Scientist: The surface this antibody Fv covers is a patch of helices and loops, mixing charged and hydrophobic side chains, on Enhancer of rudimentary homolog from Batrachochytrium dendrobatidis.

The target is: MERQTRSWVEQGMKGTLKKDQHTILLLQAETTQRVWADFSTVEQAMEELISYFEHSLKEKAPNKLTLKYQIADFNRYIDTTPDIGCLVFDHETKSYVPHDKTWIKKQVFTMLRGIVVNK

The starting design is: VH: QVQLVQSGAEVKKPGASVKVSCKASGYILTRYLIHWVRQAPGQRLEWMGWILPKDGTTRYSQKFQDRVTITRDTSTTTAYMELSSLRSEDTAVYYCALQAIVGLEPQFEIWGQGTMVTVSS VL: DIVMTQSPDSLAVSLGERATINCKSSQSLYEDVTGINELAWYQQKPGQPPNLLIYWDSNRASGVPDRFSGSGSGTDFTLTISSLQAEDVAVYYCHQDYDDETTFGGGTKVEIK

Co-folded model of the target and the binder:
């Protein structure tokens, strides 16, 4: 999977920038340094975070190609991670708005519920 | 809403191949599998395999792995199941079914309407 | 492969009476990482695809009447229809999704006595 390294400024300069909000994930695992990654949209950032969670589940059950889970499992993953947050660019204020675990859980719930329940 | 629509009934001779399509419509999930399951008249359901449309990863039942190929076309949101070297015992209804890998209702909730494949000599 | 064994093969029950279908797996279907028994129950009527009734051993799928319930542990699972209705005449299948090679039970045909 290619890592996105473009800034929102570069995307805007190309004239193809969507109105999506540049997002920075900040993560600190128990025993490691704080790490970060940036994304063109909130949805891409949440997708990457879901991927981290799914990887952690697969490490516990390495013989399964797929592992089914409930939203409560994701929420527990977020709650037990020492520190996690994100910064989302707000076009109106032209500044980054910080968001905590509660906001992140709501974003992921909306994404996953919309996929499953929206029928 | 997600719906699965399969191709129409097929009549084949022994030794031929059949390719059944399964088109997903509605919103497309990045975290789902398309399964293929068949049912011969009066018989149990038999799982044949699955594909992860995101990257084309497949898994096949041991029974069918030498004869089945599952593929997908992401531009049309369609999965395909091809069964080769057909025999009369392959006469069955072939279903596709969607499994959401993530979310609140993960199992085979959405099924295609089924495709009757008749193999007659 | 996980072998799924259903009993009985067929069952005749009077309207309004309880129907009980058993399913036994050759190994545990409990996923301790998520706490889920990866077993489902399907209803199939002639000429129709299977219809999901119960997922994760005991959760009713959307729109499934309260008279359907599932229960079980690791290897032994039960589908119960508390008060059989005429529209419940069908074949019922258990299905495991614990293993990558998922398998179905042999089915139980439920009829009105």
């Amino acid at each position: 999977m290619e890592r996105q390294t473009r800034s929102w400024v570069e995307q805007g300069m190309k004239g193809t920038l969507k109105k999506d909000q540049h997002t920075i994930l900040l993560l600190q695992a128990e025993t490691t340094q704080r790490v970060w990654a940036d994304f063109s949209t909130v949805e891409q950032a949440m997708e990457e975070l879901i991927s981290y969670f799914e990887h952690s589940l697969k490490e516990k059950a390495p013989n399964k190609l797929t592992l089914k889970y409930q939203i409560a499992d994701f929420n527990r993953y977020i709650d037990t991670t020492p520190d996690i947050g994100c910064l989302v660019f707000d076009h109106e204020t032209k500044s980054y708005v910080p968001h905590d675990k509660t906001w992140i859980k709501k974003q992921v719930f909306t994404m996953l519920r919309g996929i499953v329940v929206n029928k | 809403q997600v719906q699965l629509v399969q191709s129409g009934a097929e009549v084949k001779k022994p030794g031929a191949s059949v390719k059944v399509s399964c088109k997903a419509s509605g919103y497309i999930l990045t975290r789902y599998l398309i399964h293929w399951v068949r049912q011969a008249p009066g018989q149990r359901l038999e799982w044949m395999g699955w594909i992860l449309p995101k990257d084309g990863t497949t898994r096949y039942s041991q029974k069918f792995q030498d004869r089945v190929t599952i593929t997908r076309d992401t531009s049309t949101t369609t999965a395909y199941m091809e069964l080769s070297s057909l025999r009369s015992e392959d006469t069955a209804v072939y279903y596709c079914a969607l499994q959401a890998i993530v979310g609140l209702e993960p199992q085979f909730e959405i099924w295609g309407q089924g495709t009757m494949v008749t193999v007659s000599s | 492969d996980i072998v799924m064994t259903q009993s009985p093969d067929s069952l005749a029950v009077s309207l309004g009476e309880r129907a009980t279908i058993n399913c036994k797996s050759s190994q545990s279907l409990y996923e301790d990482v998520t706490g889920i028994n990866e077993l489902a129950w399907y209803q199939q009527k002639p000429g129709q695809p299977p219809n999901l009734l119960i997922y994760w051993d005991s959760n009713r799928a959307s729109g499934v009447p309260d008279r359907f319930s599932g229960s079980g542990s690791g290897t032994d699972f039960t589908l119960t229809i508390s008060s059989l209705q005429a529209e419940d005449v069908a074949v019922y299948y258990c299905h495991q999704d614990y293993d990558d090679e998922t398998t179905f039970g042999g089915g139980t045909k439920v009829e009105i006595k």

Colleague: The structures are computed, so every effect on binding is a prediction, not a measurement. HC and LC mark the antibody's heavy and light chains, each numbered sequentially; unmarked residues are the target's.

Scientist: What does aspartate in place of HC Arg31 do?

Colleague: It is predicted to diminish binding. This CDR-H1 arginine forms salt bridges with Glu47 and Glu54, hydrogen-bonds to Ser51 and touches Ile50. The variant cannot be placed reliably, but those glutamates would plausibly repel aspartate.

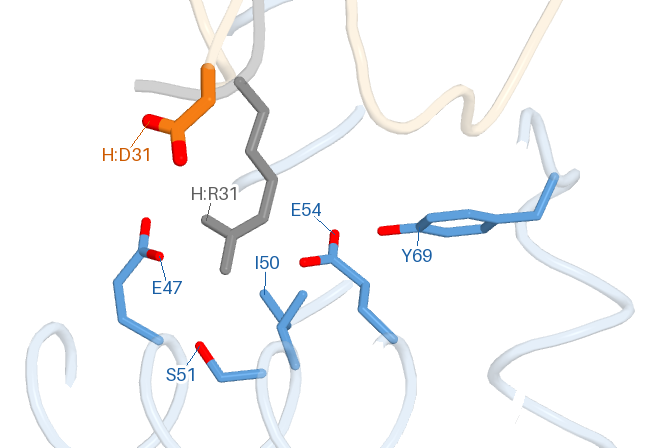
Aspartate (orange) in place of HC Arg31 (gray), overlaid on the earlier pose near target Glu47 and Glu54 (blue). The close-ups each come from a single predicted structure, whose polar contacts are dashed; the text follows the consensus of the predictions, so the two can differ.

Scientist: And leucine in place of HC Arg31, isoleucine in place of HC Val102 and arginine in place of HC Leu104?

Colleague: That is predicted to be harmful, and the pose is uncertain. Leucine cannot form salt bridges. In CDR-H3, HC Val102 originally touches Tyr69 and Leu112, and HC Leu104 touches Ile71; any of the mutations could matter.

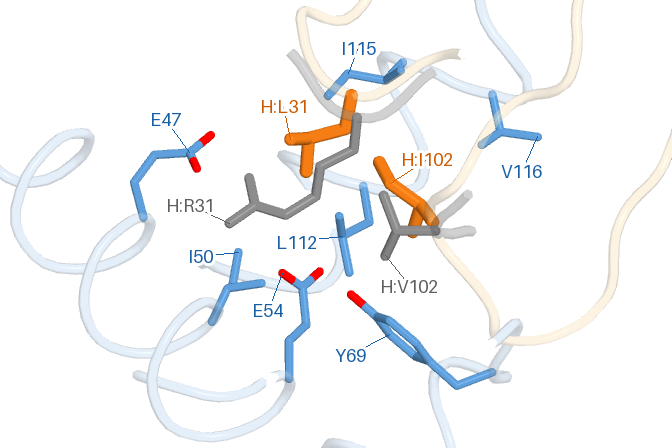
HC Leu31 and HC Ile102 overlaid on the earlier pose near Glu54, Tyr69 and Leu112.

Scientist: How about arginine in place of HC Lys54 and leucine in place of HC Ile101?

Colleague: The pair is predicted to boost binding and becomes the working design. In CDR-H2, arginine grazes Glu54, where lysine had no steady contact. In CDR-H3, isoleucine rested on Thr66, while leucine makes a backbone hydrogen bond with Tyr69. The pose shifts and HC Leu29 leaves Ile115, so credit is hard to assign.

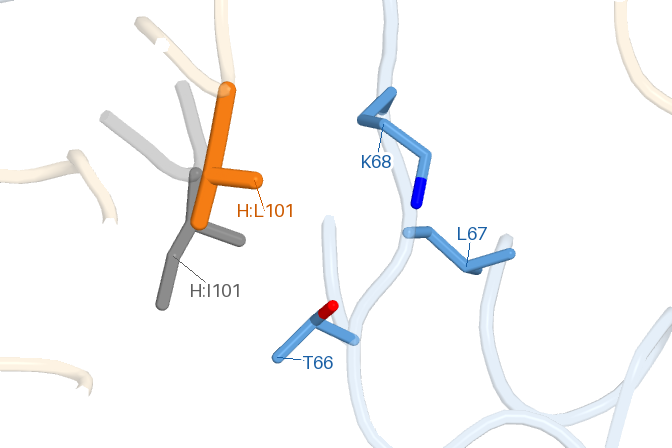
Leucine in place of HC Ile101, beside Thr66, Leu67 and Lys68.

Scientist: What about glycine in place of HC Arg54, glutamine in place of HC Leu98 and valine in place of LC Ile36?

Colleague: They are predicted to diminish binding sharply, with no dependable pose. Glycine removes a charge near Glu54, and valine shortens a CDR-L1 contact with Gln70. HC Leu98 has no steady target contact, so any effect there may be indirect.

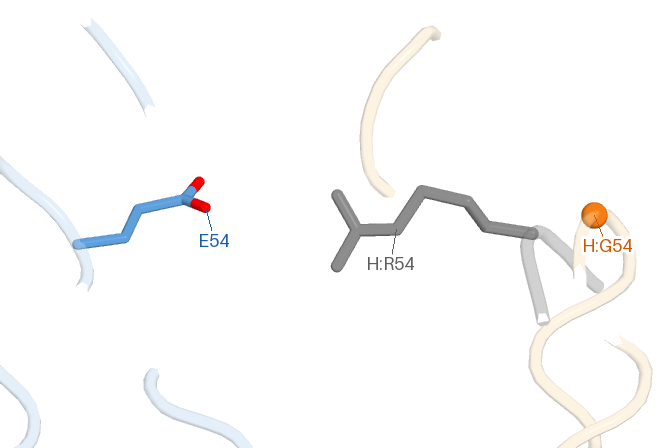
Glycine in place of HC Arg54, overlaid on the earlier pose near Glu54.

Scientist: And valine in place of HC Gly103?

Colleague: This mutation is predicted to be helpful and joins the working design. Valine keeps glycine's backbone hydrogen bond with Tyr69, adds another with Ile71 and lies against Gln70. Its branched side chain may favor an extended, strand-like pairing. As the pose shifts, HC Tyr27 hydrogen-bonds to the Arg113 and Gly114 backbone, while LC Glu38 loses its Lys64 salt bridge.

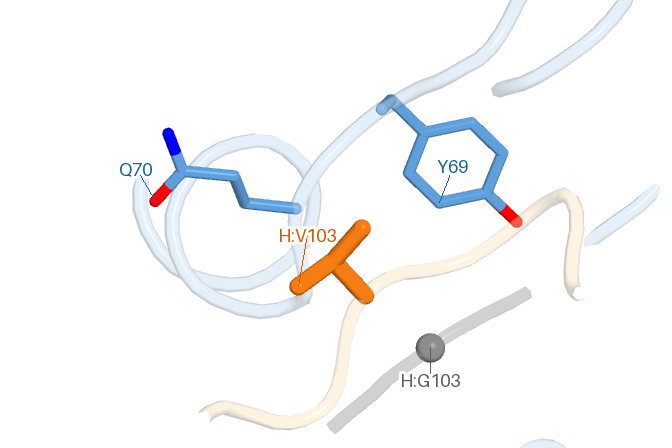
Valine in place of HC Gly103, beside Tyr69 and Gln70.

Scientist: What of phenylalanine in place of HC Tyr27 and isoleucine in place of LC Asp100?

Colleague: Together they are predicted to be very harmful, leaving the pose unresolved. Phenylalanine lacks tyrosine's hydrogen-bonding hydroxyl, and isoleucine lacks the CDR-L3 carboxylate that bonds to the Leu65 backbone. Either loss might contribute.

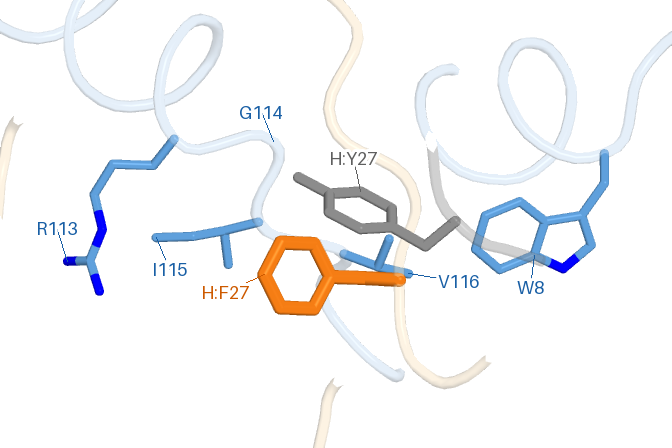
Phenylalanine in place of HC Tyr27, near Arg113, Gly114 and Ile115.

Scientist: Suppose we put leucine in place of LC Val33 and lysine in place of LC Trp56?

Colleague: That design is predicted to diminish binding. In CDR-L1, leucine keeps valine's contact with Lys60 but loses Leu57. In CDR-L2, lysine only brushes Gln70, where tryptophan offered a broad ring. HC Tyr27 also loses its hydrogen bonds.

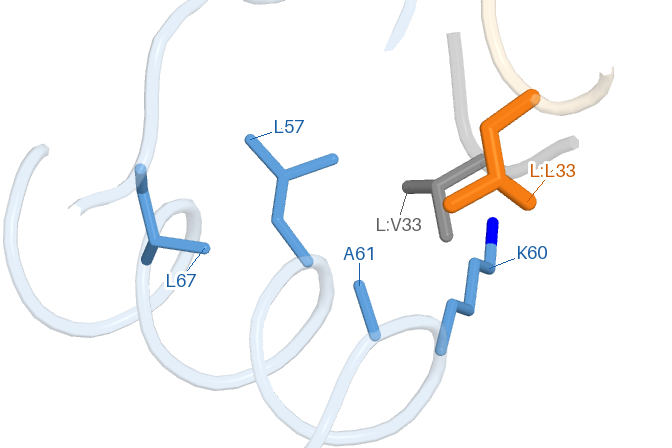
Leucine in place of LC Val33, near Leu57 and Lys60.

Scientist: And isoleucine in place of HC Leu101, valine in place of HC Leu104 and arginine in place of LC Tyr98?

Colleague: These are predicted to be harmless, without a gain, so the working design stands. Isoleucine keeps the Tyr69 backbone bond but loses Thr66 and Lys68. Valine loses Ile71 but retains Phe109, Leu112 and Arg113. Arginine preserves a backbone bond to Lys64 despite their like charges, perhaps offset by LC Glu38 regaining its salt bridge.

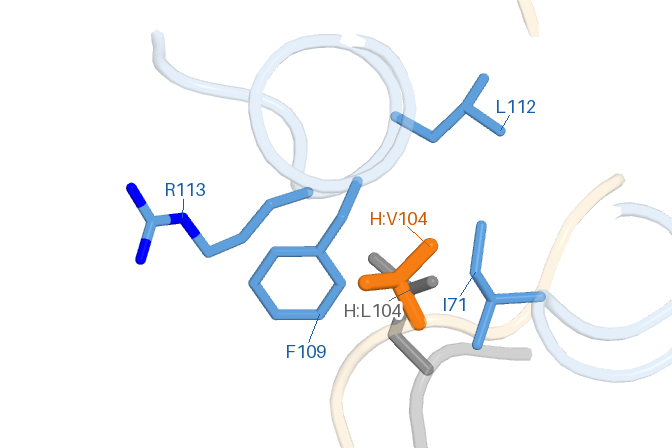
Valine in place of HC Leu104, near Ile71, Phe109, Leu112 and Arg113.

Scientist: What happens with serine in place of HC Leu29, aspartate in place of HC Leu104 and threonine in place of LC Ile36?

Colleague: Predicted binding hardly changes, and nothing is kept. Serine gives up Arg113 and skims Gly114. Aspartate leaves Phe109, Leu112 and Arg113, but touches Gln70 and hydrogen-bonds to the Ile71 backbone. LC position 36 has no steady contact either way. The pose shifts, and new contacts from HC Val2 and HC Ile28 may compensate.

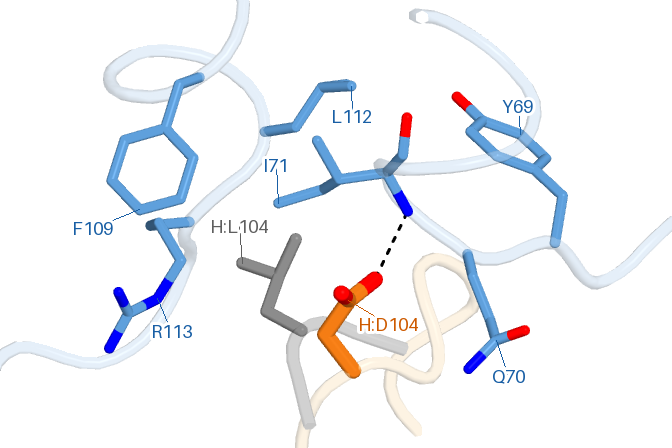
Aspartate in place of HC Leu104, near Gln70, Ile71 and Phe109.

Scientist: How about leucine in place of HC Ile28 and serine in place of LC Asp97?

Colleague: They are predicted to diminish binding greatly. In CDR-H1, a backbone bond with Ile115 gives way to contact with Val116. In CDR-L3, serine makes a backbone bond to Lys68 but loses aspartate's salt bridge. LC Glu38 picks up that lysine, apparently without making up the difference.

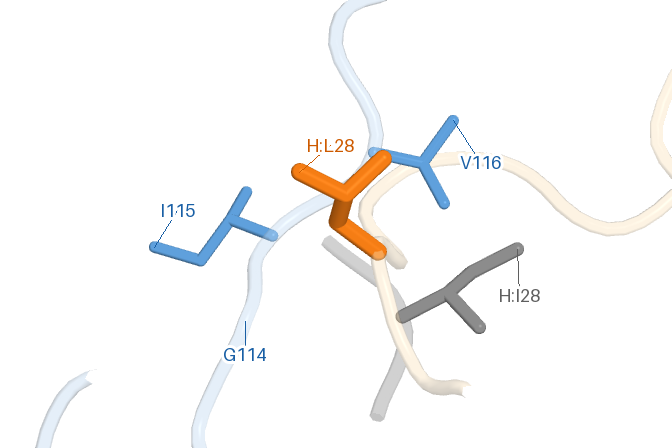
Leucine in place of HC Ile28, beside Ile115 and Val116.

Scientist: And valine in place of HC Tyr27, threonine in place of HC Glu105 and phenylalanine in place of LC Val33?

Colleague: The combination is predicted to be severely harmful, with no trustworthy pose. Valine removes the ring lying along Arg113 to Ile115, and phenylalanine may crowd Leu57 and Lys60. HC Glu105 has only a glancing Gln70 contact to lose.

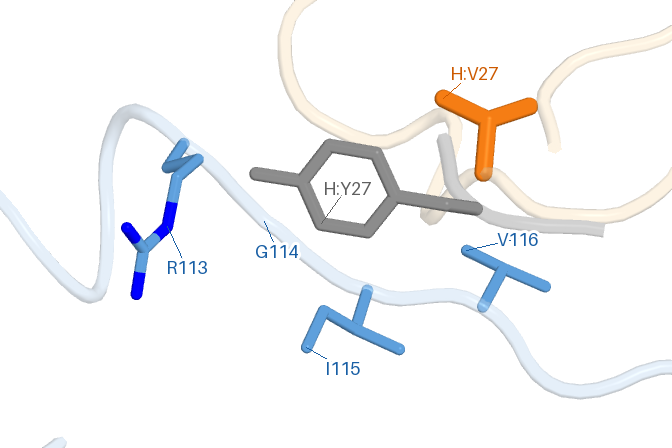
Valine in place of HC Tyr27, overlaid on the earlier pose near Arg113 and Ile115.

Scientist: What about lysine in place of HC Arg54 and isoleucine in place of HC Leu104?

Colleague: This is predicted to be harmless but no improvement, so neither is kept. Lysine preserves the salt bridge arginine now makes with Glu47, and isoleucine matches leucine's contacts. HC Tyr27 loses its hydrogen bonds, suggesting they are dispensable.

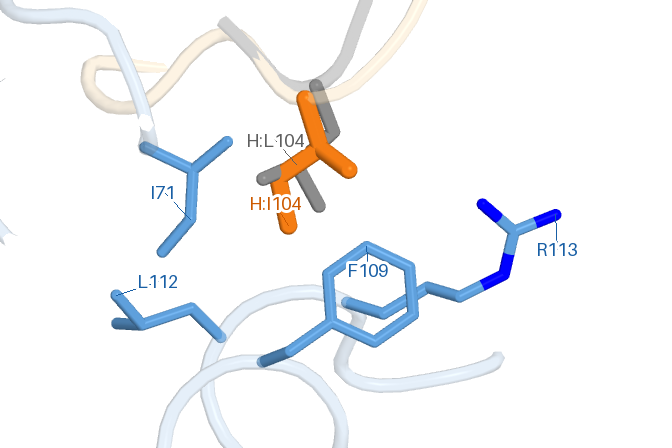
Isoleucine in place of HC Leu104, near Ile71, Phe109 and Leu112.

Scientist: And asparagine in place of HC Leu104 with tyrosine in place of HC Gln107?

Colleague: The pair is predicted to be harmful. Asparagine keeps only Ile71, and HC position 107 has no steady contact before or after. Lost hydrophobic packing may matter here, without the new backbone bonds seen in the aspartate design.

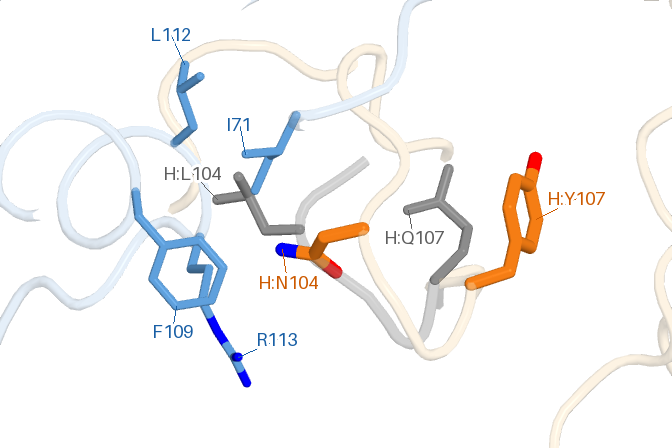
HC Asn104 and HC Tyr107, shown with Ile71, Phe109, Leu112 and Arg113.

Scientist: What do glutamine in place of HC Leu33 and tryptophan in place of HC Glu105 do?

Colleague: They are predicted to diminish binding substantially. In CDR-H1, glutamine turns a faint Thr66 contact into a hydrogen bond, while tryptophan loses glutamate's brush with Gln70. These contacts do not explain the drop.

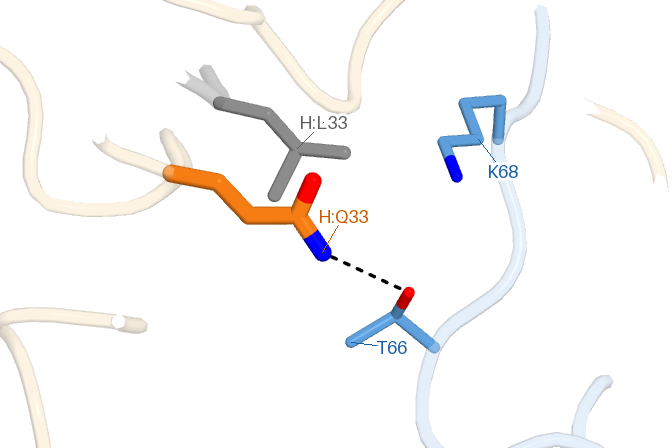
Glutamine in place of HC Leu33, near Thr66 and Lys68.

Scientist: How about valine in place of HC Leu101 and tyrosine in place of LC Trp56?

Colleague: That design is predicted to be very harmful. Valine keeps Lys68 and the Tyr69 bond but loses Thr66, and tyrosine still meets Gln70. The isoleucine design also lost Thr66 without a penalty, so the cause is unclear.

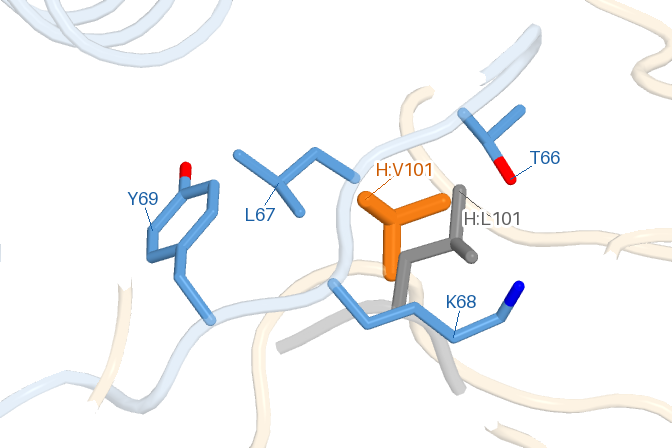
Valine in place of HC Leu101, near Thr66, Lys68 and Tyr69.

Scientist: And lysine in place of HC Tyr27, tryptophan in place of HC Leu101 and leucine in place of LC Tyr98?

Colleague: These are predicted to diminish binding steeply. Lysine only skims the loop around Gly114. Tryptophan loses Lys68 and leucine loses packing against Lys64, though both keep their backbone bonds. HC Ile28, HC Leu29 and HC Val103 also lose contacts, suggesting wider disruption.

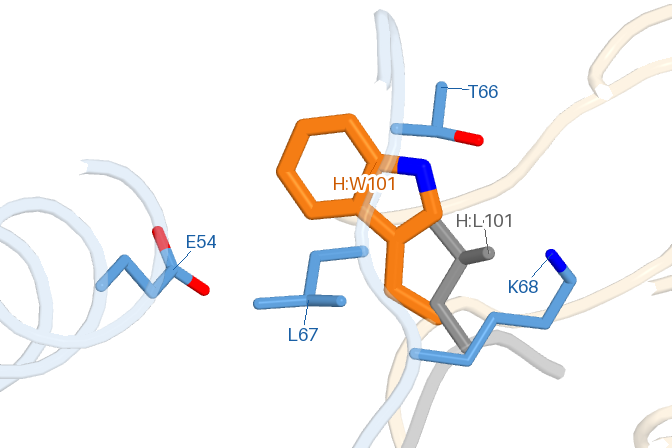
Tryptophan in place of HC Leu101, near Glu54, Thr66 and Lys68.

Scientist: What about leucine in place of LC Glu31, leucine in place of LC Thr34 and asparagine in place of LC Thr102?

Colleague: They are predicted to boost binding, and all enter the working design. In CDR-L1, LC Leu31 trades a Lys64 salt bridge for contact with Leu67, while LC Leu34 adds Leu57 and Asp73 to threonine's Tyr69 contact. LC position 102 stays uninvolved. LC Glu38 now pairs with Lys64 and Lys68, though HC Tyr27 loses its hydrogen bonds. Fuller hydrophobic coverage is a plausible cause.

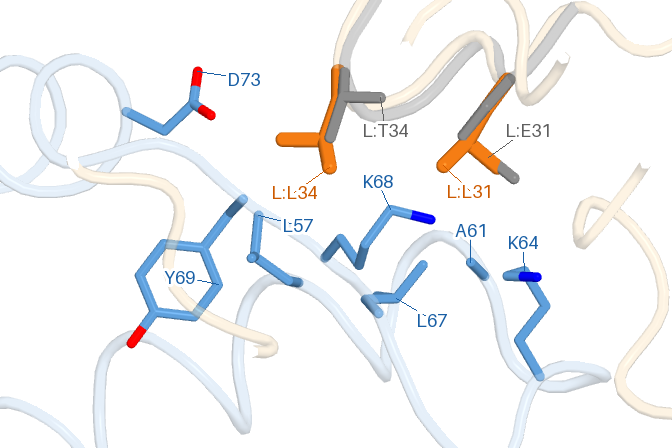
Leucine in place of LC Glu31 and LC Thr34, near Leu57, Leu67 and Tyr69.

Scientist: Which design is best overall?

Colleague: That one, with a confidently modeled interface and far better predicted binding than the start. It carries HC Arg54, HC Leu101, HC Val103, LC Leu31, LC Leu34 and LC Asn102.

Its sequence is: VH: QVQLVQSGAEVKKPGASVKVSCKASGYILTRYLIHWVRQAPGQRLEWMGWILPRDGTTRYSQKFQDRVTITRDTSTTTAYMELSSLRSEDTAVYYCALQALVVLEPQFEIWGQGTMVTVSS VL: DIVMTQSPDSLAVSLGERATINCKSSQSLYLDVLGINELAWYQQKPGQPPNLLIYWDSNRASGVPDRFSGSGSGTDFTLTISSLQAEDVAVYYCHQDYDDENTFGGGTKVEIK

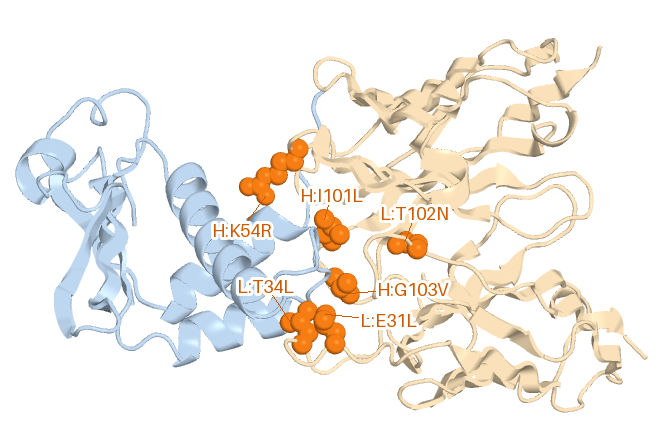
The final complex, with the target pale blue, the binder pale orange and mutated side chains as orange spheres.

Scientist: So what does this target want?

Colleague: The predictions favor CDR-H3 backbone pairing with Tyr69 and Ile71, with valine at HC position 103 and medium aliphatic residues on either side. Aspartate at HC position 104 is tolerated, but only seen alongside other mutations and a shifted pose. They favor positive HC Arg31 and arginine or lysine at HC position 54 facing the target's glutamates, and acidic LC Glu38 and LC Asp97 facing its lysines. Aliphatic CDR-L1 residues suit Leu57, Leu67 and Tyr69.

They disfavor an acid at HC position 31. Replacing HC Tyr27, LC Val33, LC Trp56, LC Asp97 or LC Asp100 also looks risky, although those mutations always come with others.